# Shaping a Helical Minibinder Against the Spore Protease YyaC

A tyrosine, set just after a proline at the start of a helix, marks the site studied here on YyaC, a spore protease from *Paenibacillus*. The binder has 93 residues, and each round mutates the best design so far, called the incumbent. All structures and outcomes are computed predictions, with no affinity measurement behind them.

Target sequence: MGLRRRQHRVKPVEKKASVTVDAQGIETFLQAVAVKRKQGASIRFVCIGTDQSTGDAFGPLVGSMLKEFGWKDVIGTLGCPFDAKQIATLQIAPQEGMITITIDACLGKADSVGKYAVSEGPLRPGEGVGLKLDPIGDYAIAGVVNELGPKPYRTLQATSLYLVMEMAKAAASSIDRALR

Starting binder: GKEETAAELEALAKDDDVPFDKKVDIFEKAEKRVKKQMEKSGKKNKELEKKIEDALKAIRKEMKAYKKNPDDGQALIVINRLLLFFAALILLL

Backbone model:
């Protein structure tokens, strides 16, 4: 018996499905990143969104809080959001020795509101299209800020600021604890 | 001009009462107008023209994925961001 492993047919690279977790689950999710950081990897946060919408402010809020905790490699804050206009003009490329974590908002099932979708690789499968919207992100965290419905723009605009701020505080604290 | 076009597309992207299929049709017509205008502008706009084409391709791909799985809440956010991204590219011309 050789050392042959049964070879699976290699499909195009499929990203892992997202998992919905609470704030403690973010900390657990990031354990693999914490190990890589101890091995010398740098961490970069790309916090996607805009302050012009409460629901879409989750990313920038987390980014601002990570900066307050002392993280240096943070793209996207309330003062300098990484929104559609900035995405159109700024390229973010993979960098050797650097783990990129994207932080974003999403809509989901009612039971998931206030929780977080986390995944290895970009949160959205099949998406290395367009101008560097993908593939940025070795790891992805998305706050489920409201319920999925037929009017996503209005839903994001009407999302509770208090909820989003509490979600951002919990997420930023979990990230900081996991990766310090 | 391009400022009016970008503002019109941004407003359309934000209008939940317009079906995504209709939005895409309007964005396609705007792409054709932009291509015509860029032929008059010169070669420096070829990179932006390609970025606009790629953004439209990305929008179509996300729309197909959303139609197959309407419960994908991140797909809707991605589509909206791509629409706003397209509008921003128009402004950069």
């Amino acid at each position: 018996m050789g050392l042959r492993r049964r070879q699976h047919r290699v499909k195009p690279v499929e990203k892992k499905a997202s998992v919905t977790v609470d704030a403690q689950g973010i900390e657990t999710f990031l354990q693999a990143v914490a190990v890589k950081r101890k091995q010398g990897a740098s961490i970069r946060f790309v916090c996607i969104g805009t302050d012009q919408s409460t629901g879409d402010a989750f990313g920038p809020l987390v980014g601002s809080m990570l900066k307050e905790f002392g993280w240096k490699d943070v793209i996207g804050t309330l003062g300098c959001p990484f929104d559609a206009k900035q995405i159109a003009t700024l390229q973010i490329a993979p960098q050797e020795g650097m783990i990129t974590i994207t932080i974003d908002a999403c809509l989901g099932k009612a039971d998931s509101v206030g929780k977080y979708a986390v995944s290895e690789g970009p949160l959205r499968p099949g998406e290395g299209v367009g101008l560097k919207l993908d593939p940025i992100g070795d790891y992805a965290i998305a706050g489920v800020v409201n319920e999925l419905g037929p009017k996503p723009y209005r839903t994001l605009q009407a999302t509770s600021l208090y909820l989003v701020m509490e979600m951002a505080k919990a997420a930023a604290s979990s990230i900081d604890r996991a990766l310090r | 001009g391009k400022e009016e076009t970008a503002a019109e597309l941004e407003a359309l992207a934000k209008d939940d009462d317009v079906p995504f299929d209709k939005k895409v049709d309007i964005f396609e017509k705007a792409e054709k107008r932009v291509k015509k205008q860029m032929e008059k502008s010169g070669k420096k706009n070829k990179e932006l023209e390609k970025k606009i084409e790629d953004a439209l391709k990305a929008i179509r791909k996300e729309m197909k994925a959303y139609k197959k799985n309407p419960d994908d809440g991140q797909a809707l956010i991605v589509i909206n961001r791509l629409l706003l991204f397209f509008a921003a590219l128009i402004l950069l011309l």

## 1. Ile77Tyr/Leu84Glu

On the binder's fourth helix, Ile77 rests against target Cys106 and Leu107, while Leu84 grazes target Ala84. The predicted binding outlook is positive, and the pair is kept.

The binder shifts, and Tyr77 reaches target Leu107, Gly126, Leu148 and Pro152, while Glu84 stays peripheral. The larger ring plausibly covers more nonpolar surface, although neither mutation is tested alone.

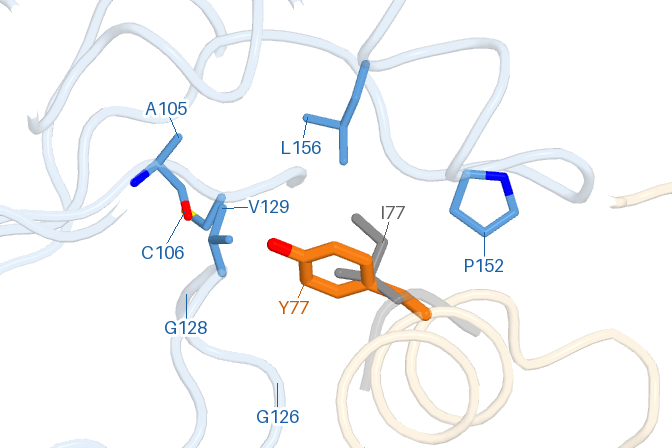
Ile77Tyr near target Gly126 and Pro152, with the old binder superposed on the new pose, the old side chain gray, the new orange and target residues blue. Throughout, dashed lines are the polar contacts of just the one model drawn; a bond that most other predictions lack is treated as absent in the text.

## 2. Lys14Glu/Leu82Lys/Phe85Trp

Binder Lys14, on the first helix, meets target Tyr153. On the fourth, Leu82 touches target Leu133, and Phe85 covers target Ile87, Ala88 and Leu133. The predicted effect on binding is a large reduction.

No reliable pose emerges. Added charge and bulk may disrupt the hydrophobic patch, but the charge reversal at position 14 could also contribute.

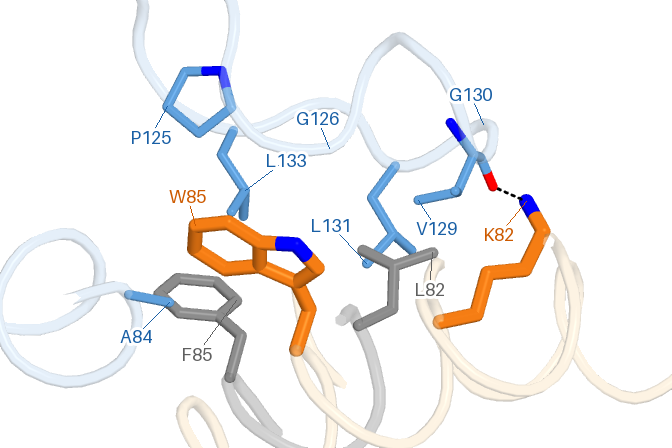
Phe85Trp and Leu82Lys with target Ala84, Val129 and Leu133.

## 3. Asp16Glu/Leu89Met

Binder loop residue Asp16 touches target Lys151 and Tyr153 and hydrogen-bonds to the backbone of Tyr153 and Arg154. Leu89, on the binder's fourth helix, contacts target Ala88. The mutations leave the modelled hold looser.

Glu16 keeps these contacts in a shifted pose, whereas Met89 only brushes target Thr89 and Leu133. Poorer packing by the flexible methionine is one possible cause.

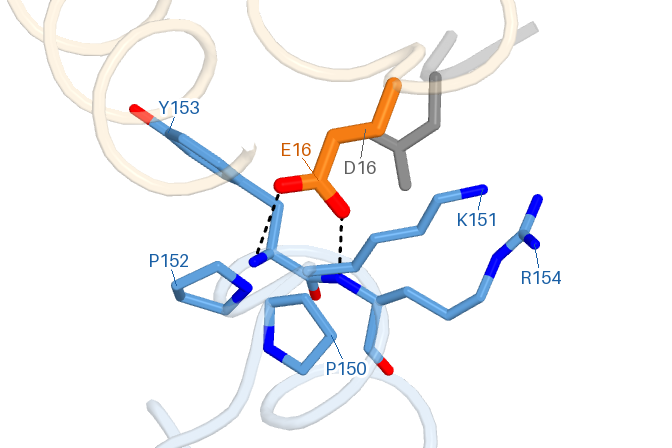
Asp16Glu beside target Lys151, Tyr153 and Arg154.

## 4. Leu76Trp/Asn80Gln

On the fourth helix, binder Leu76 lies against target Pro152, and Asn80 skims target Pro152 and Tyr153. With these mutations, the modelled complex seems more tightly bound, and the variant becomes the incumbent.

The pose shifts, with Trp76 spanning target Leu107, Leu148, Pro152 and Tyr153 and Gln80 remaining marginal. The broad indole may bury more surface, though its contribution is not isolated.

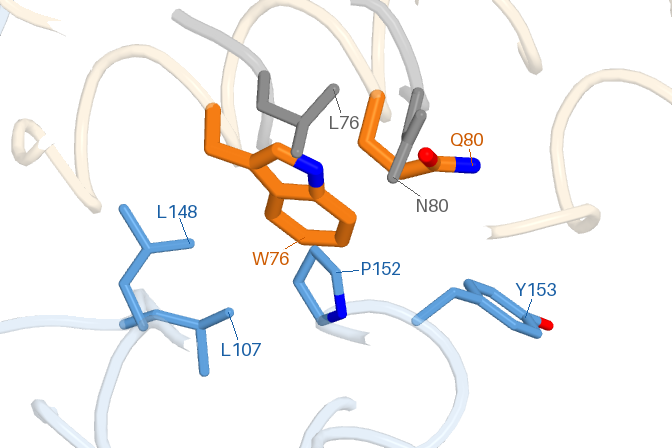
Leu76Trp and Asn80Gln with target Leu107, Leu148, Pro152 and Tyr153, the old binder superposed on the new pose.

## 5. Gln74Met/Phe85Tyr

Binder Gln74, early in the fourth helix, hydrogen-bonds to target Ser18 and touches Cys106. Phe85 meets target Ile87, Ala88 and Leu131. Carrying both mutations, the binder is predicted to be far weaker than the incumbent.

It docks differently, with Met74 on target Val129 and Tyr85 touching target Leu133 and bonding to the Asp134 backbone. The loss may reflect this rearrangement more than either side chain's chemistry.

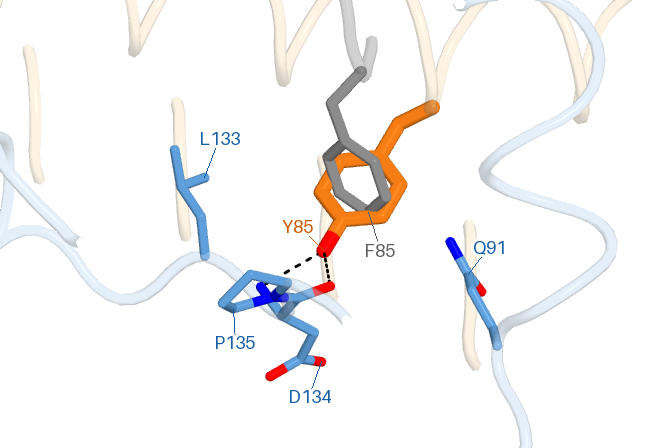
Phe85Tyr near target Leu133 and Asp134, the old binder superposed on the new pose.

## 6. Trp76Tyr/Tyr77Ile/Phe85Ile

Binder Trp76 and Phe85 occupy the patches just described, while Tyr77 now hydrogen-bonds to target Asp56 and touches Ala105, Cys106 and Leu156. The computed outlook for binding is negative.

Tyr76 retains only target Pro152, Ile77 meets target Cys106 and Leu107, and Ile85 meets target Ala84 and Ile87. Shrinking all three side chains probably costs packing as well as the hydrogen bond.

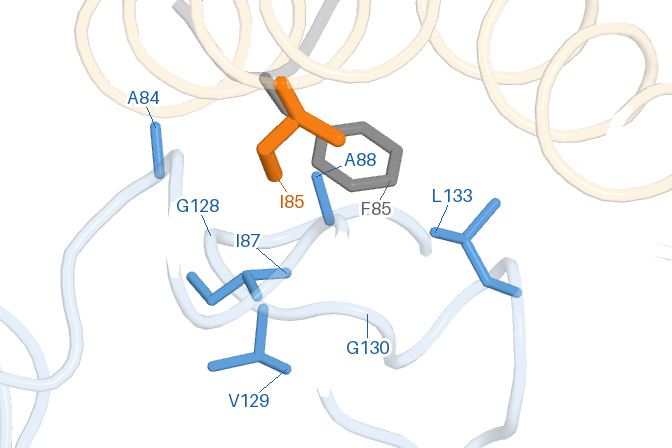
Phe85Ile with target Ala84, Ile87 and Ala88.

## 7. Glu62Tyr/Trp76Met/Glu84Trp

Binder Glu62, on the third helix, forms a salt bridge with target Arg124. Trp76 covers the target's Pro152 patch, and Glu84 grazes target Ala84 and Tyr153. Against the incumbent, the predicted effect is a steep reduction in binding.

The variant cannot be placed confidently. Tyrosine cannot preserve the salt bridge, but the cause remains unresolved.

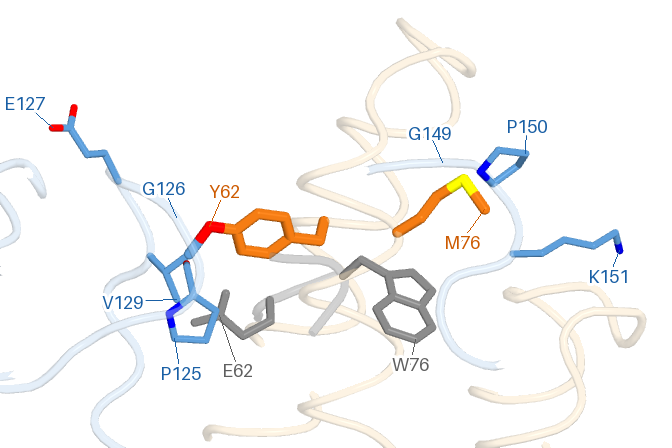
Trp76Met and Glu62Tyr with target Glu127, Val129 and Pro150.

## 8. Lys14Tyr/Ala88Tyr

Binder Lys14 contacts target Tyr153, and the binder's own Ala88, on the fourth helix, contacts target Lys85. The two tyrosines leave the predicted hold much looser.

Both contacts persist, and Tyr88 adds target Ala84, so the contacts do not explain the loss. Crowding where alanine once fitted is conceivable.

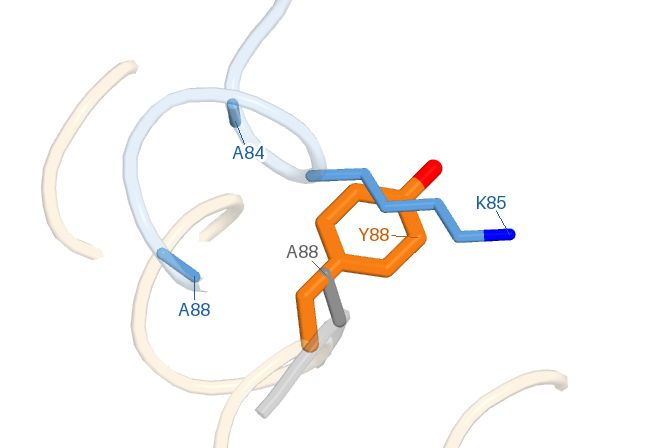
Binder Ala88Tyr opposite target Ala84, Lys85 and Ala88.

## 9. Ala55Ile/Trp76Ile

Binder Ala55, on the third helix, has no persistent target contact, whereas Trp76 spans the patch around target Pro152. With both isoleucines, the modelled complex seems far more loosely bound.

No dependable pose is found. Branching near the backbone may suit either helical position poorly.

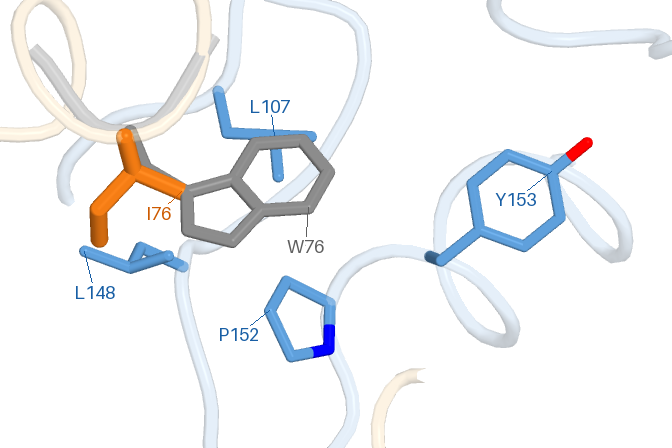
Trp76Ile with target Leu107, Leu148, Pro152 and Tyr153, the variant superposed on the earlier pose.

## 10. Asp72Thr/Gly73Val

Binder loop residue Asp72 pairs with target Arg124, and Gly73, opening the fourth helix, skims target Leu107, Gly108 and Leu148. So mutated, the binder is expected to be much weaker.

Thr72 loses the salt bridge, and Val73 only brushes target Cys106, Leu107 and Val144. Binder Trp76 also leaves target Tyr153. New contacts elsewhere apparently fail to compensate.

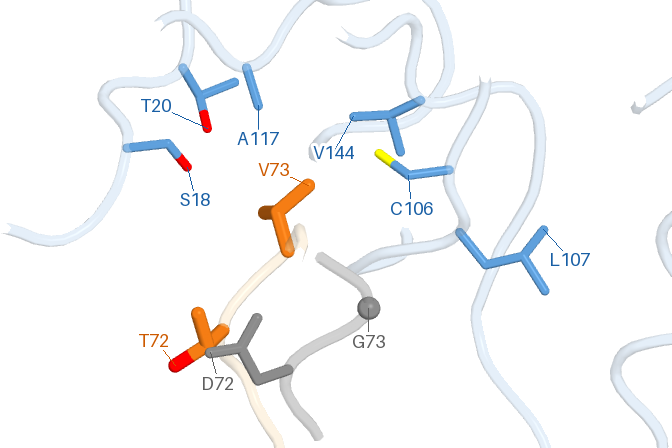
Gly73Val and Asp72Thr near target Cys106, Leu107 and Val144, the old binder superposed on the new pose.

## 11. Lys51Arg/Trp76Lys

Binder Lys51, on the third helix, just reaches target Gln91, while Trp76 holds its broad patch. The predicted binding outlook is neutral, and the incumbent stays.

In a shifted pose, Arg51 hydrogen-bonds to target Gln91 and the Ala88 backbone and forms a salt bridge with Asp134. Lys76 lies along target Pro150 and Pro152, bonding to the former's backbone. These polar gains may offset the missing indole.

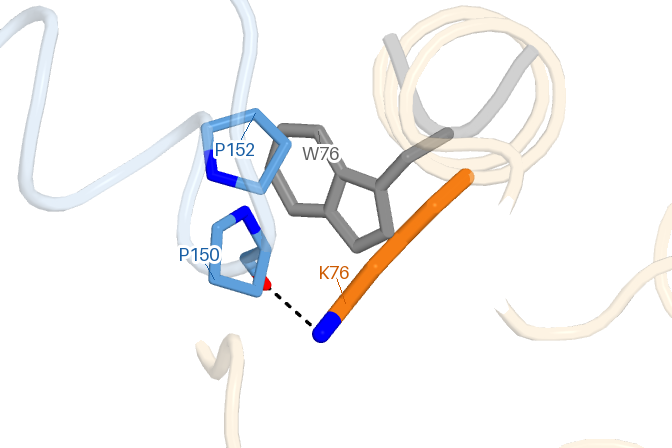
Trp76Lys beside target Pro150 and Pro152, the old binder superposed on the new pose.

## 12. Lys51Arg/Gly73Tyr/Trp76Leu

Binder Lys51 grazes target Gln91, Gly73 grazes target Leu107, Gly108 and Leu148, and Trp76 covers the target's Pro152 patch. The computed effect on binding is an improvement, and all three mutations carry forward.

The pose shifts, and Arg51 repeats its polar network. Tyr73 lies over target Leu148, Gly149 and Pro150, and Leu76 meets target Pro150 and Pro152. Since round 11 also contains Arg51, the advantage over that variant presumably comes from nonpolar packing by Tyr73, Leu76 or both.

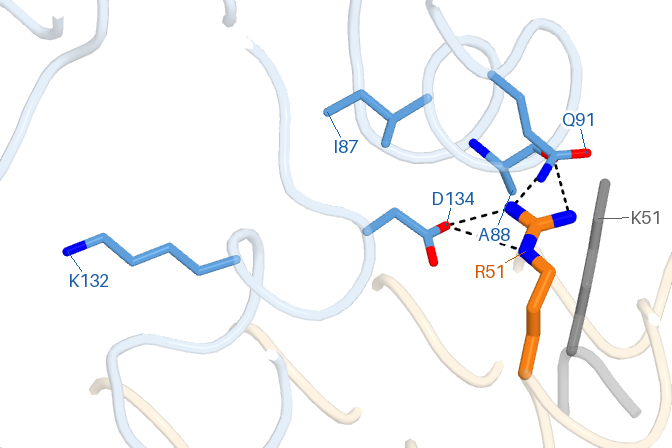
Lys51Arg with target Ala88, Gln91 and Asp134.

## 13. Asp54Asn/Phe85Tyr

Binder Asp54, on the third helix, brushes target Leu133, and Phe85 now contacts target Ile87, Ala88, Leu133 and Asp134. The pair leaves the predicted hold about as it was and is not retained.

Asn54 stays marginal, while Tyr85 keeps the hydrophobic contacts and hydrogen-bonds to target Asp134. That bond may merely repay the cost of removing water from the hydroxyl.

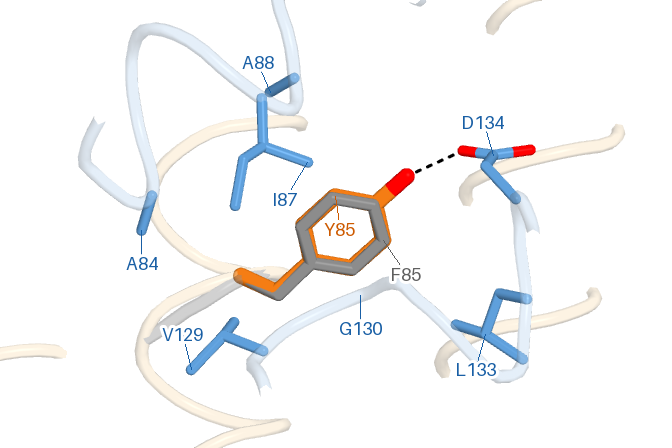
Phe85Tyr among target Ile87, Ala88, Leu133 and Asp134.

## 14. Arg60Lys/Phe86Leu

Binder Arg60 and Phe86, on the third and fourth helices, make no lasting target contact. With both replaced, the modelled complex seems just as tightly bound, and the incumbent stands.

Neither replacement engages the target, which probably explains the indifference.

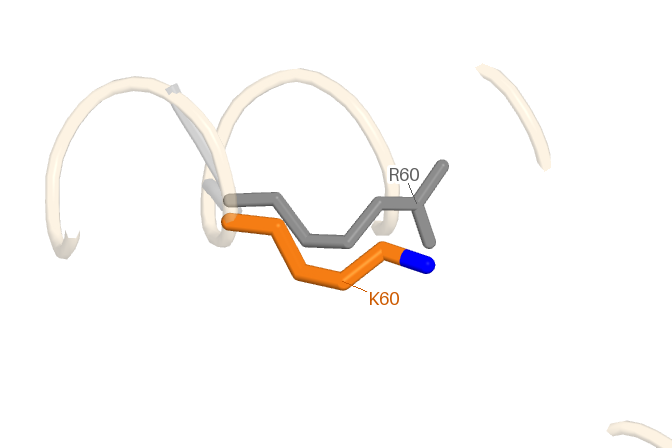
Arg60Lys, with no target residue near enough to draw.

## 15. Val18Ile/Ile90Val

Binder Val18, in a loop, and Ile90, on the fourth helix, also lack steady partners on the target. The variant is predicted to bind much like the incumbent and is set aside.

Both new residues remain outside the interface. Binder Gln80 gains contact with target Tyr153, apparently to little effect.

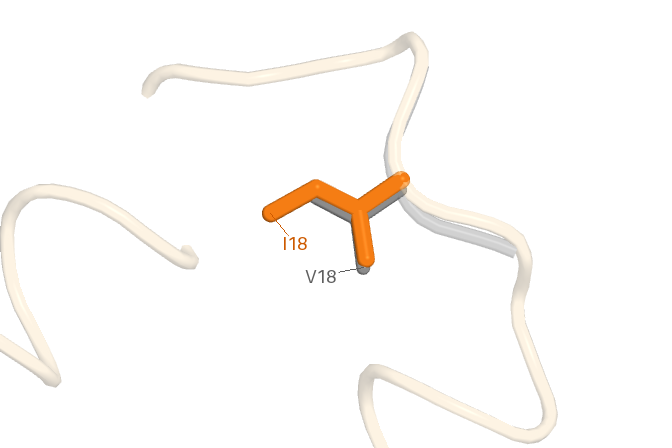
Val18Ile, with no target residue in drawing range.

## 16. Val18Ile/Arg60Lys/Gln74Met

Of these binder residues, only Gln74 engages the target, at Leu148. The computed binding outlook is neutral, so nothing is adopted.

Met74 touches target Gly126 and Leu148, while Ile18 and Lys60 remain uninvolved. Binder Phe20 and Tyr77 gain contacts, but Leu76 leaves target Pro152, suggesting an even trade.

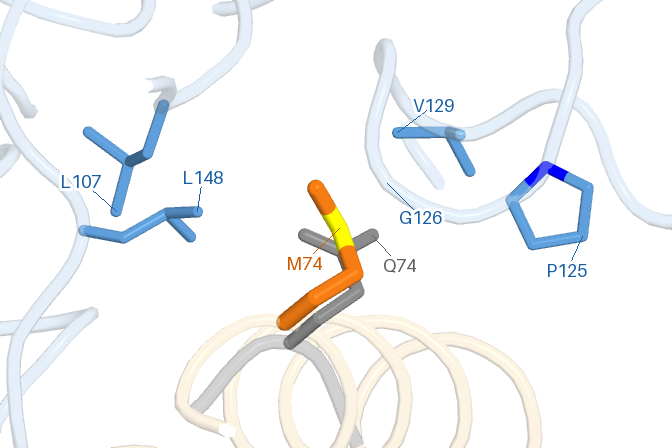
Gln74Met near target Gly126 and Leu148.

## 17. Gln74Met/Phe85Tyr

Binder Gln74 rests on target Leu148, and Phe85 on target Ile87, Ala88, Leu133 and Asp134. The predicted effect on binding is neutral, and the incumbent remains.

Met74 adds target Gly126, while Tyr85 bonds to target Asp134 and leaves Ile87. The same pair fares far worse in round 5, so its effect seems to depend on the surrounding interface.

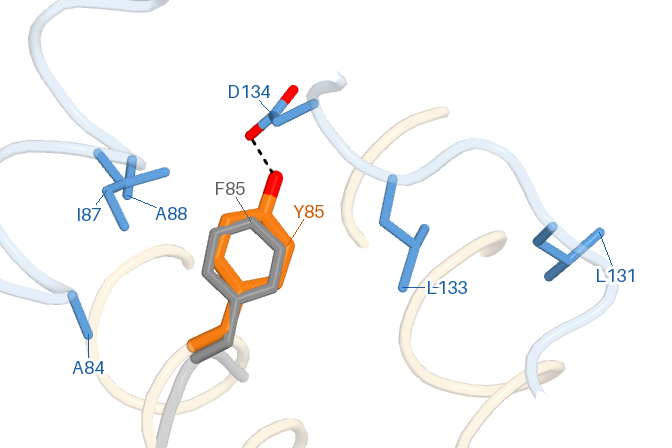
Phe85Tyr with target Ala88, Leu133 and Asp134.

## 18. Asn45Asp/Gln74Met/Phe85Tyr

Binder loop residue Asn45 has no stable target contact, and Gln74 and Phe85 start as in round 17. The mutations leave the modelled hold essentially unchanged and are not kept.

Met74 and Tyr85 behave much as before, though Tyr85 retains target Ile87. Asp45 finds no partner, so its charge probably matters little.

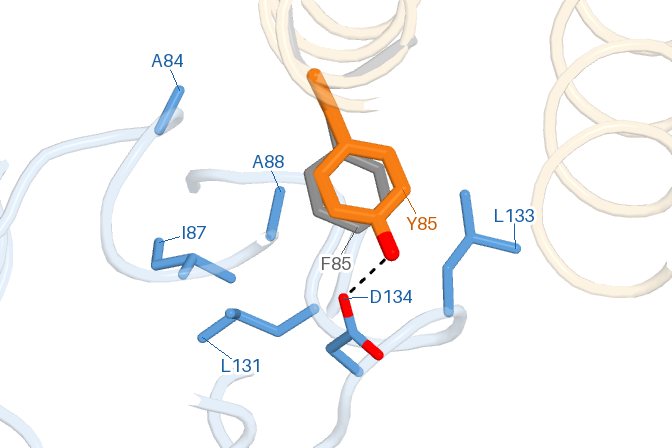
Phe85Tyr beside target Ile87, Leu133 and Asp134.

## What the target asks of a binder

The best design comes from round 12 and carries Lys51Arg/Gly73Tyr/Ile77Tyr/Asn80Gln/Leu84Glu, with position 76 restored to leucine. It is predicted to bind far better than the start, through a confidently modelled interface.

Final binder: GKEETAAELEALAKDDDVPFDKKVDIFEKAEKRVKKQMEKSGKKNKELEKRIEDALKAIRKEMKAYKKNPDDYQALYVIQRLLEFFAALILLL

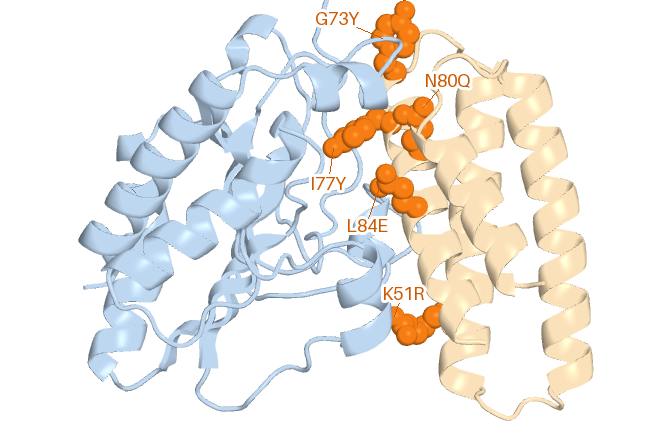
The final complex, with the target pale blue, the binder pale orange and side chains that differ from the start as orange spheres.

The predictions favor a fourth helix that covers two nonpolar patches. Binder Tyr73, Leu76 and Tyr77 supply aromatic and aliphatic surface to the target's stretch from Leu148 to Pro152. Binder Phe85, Leu89 and Leu92 gather around target Ala88, with tyrosine tolerated at position 85 in the final setting.

Polar partners complete the modelled interface. Binder Arg51 engages target Gln91 and Asp134, and binder Arg81 pairs with target Asp56. In the binder's loop, Asp16 bonds to the backbone of target Tyr153 and Arg154, while Asp17 pairs with target Lys151.

Because mutations arrive in groups, the cautions are provisional. The predictions disfavor combinations that put lysine at binder position 82, tryptophan or isoleucine at 85, a large ring at 88 or methionine at 89, and those with valine at 73 or isoleucine, methionine or tyrosine at 76. Conservative changes away from the interface offer no predicted gain.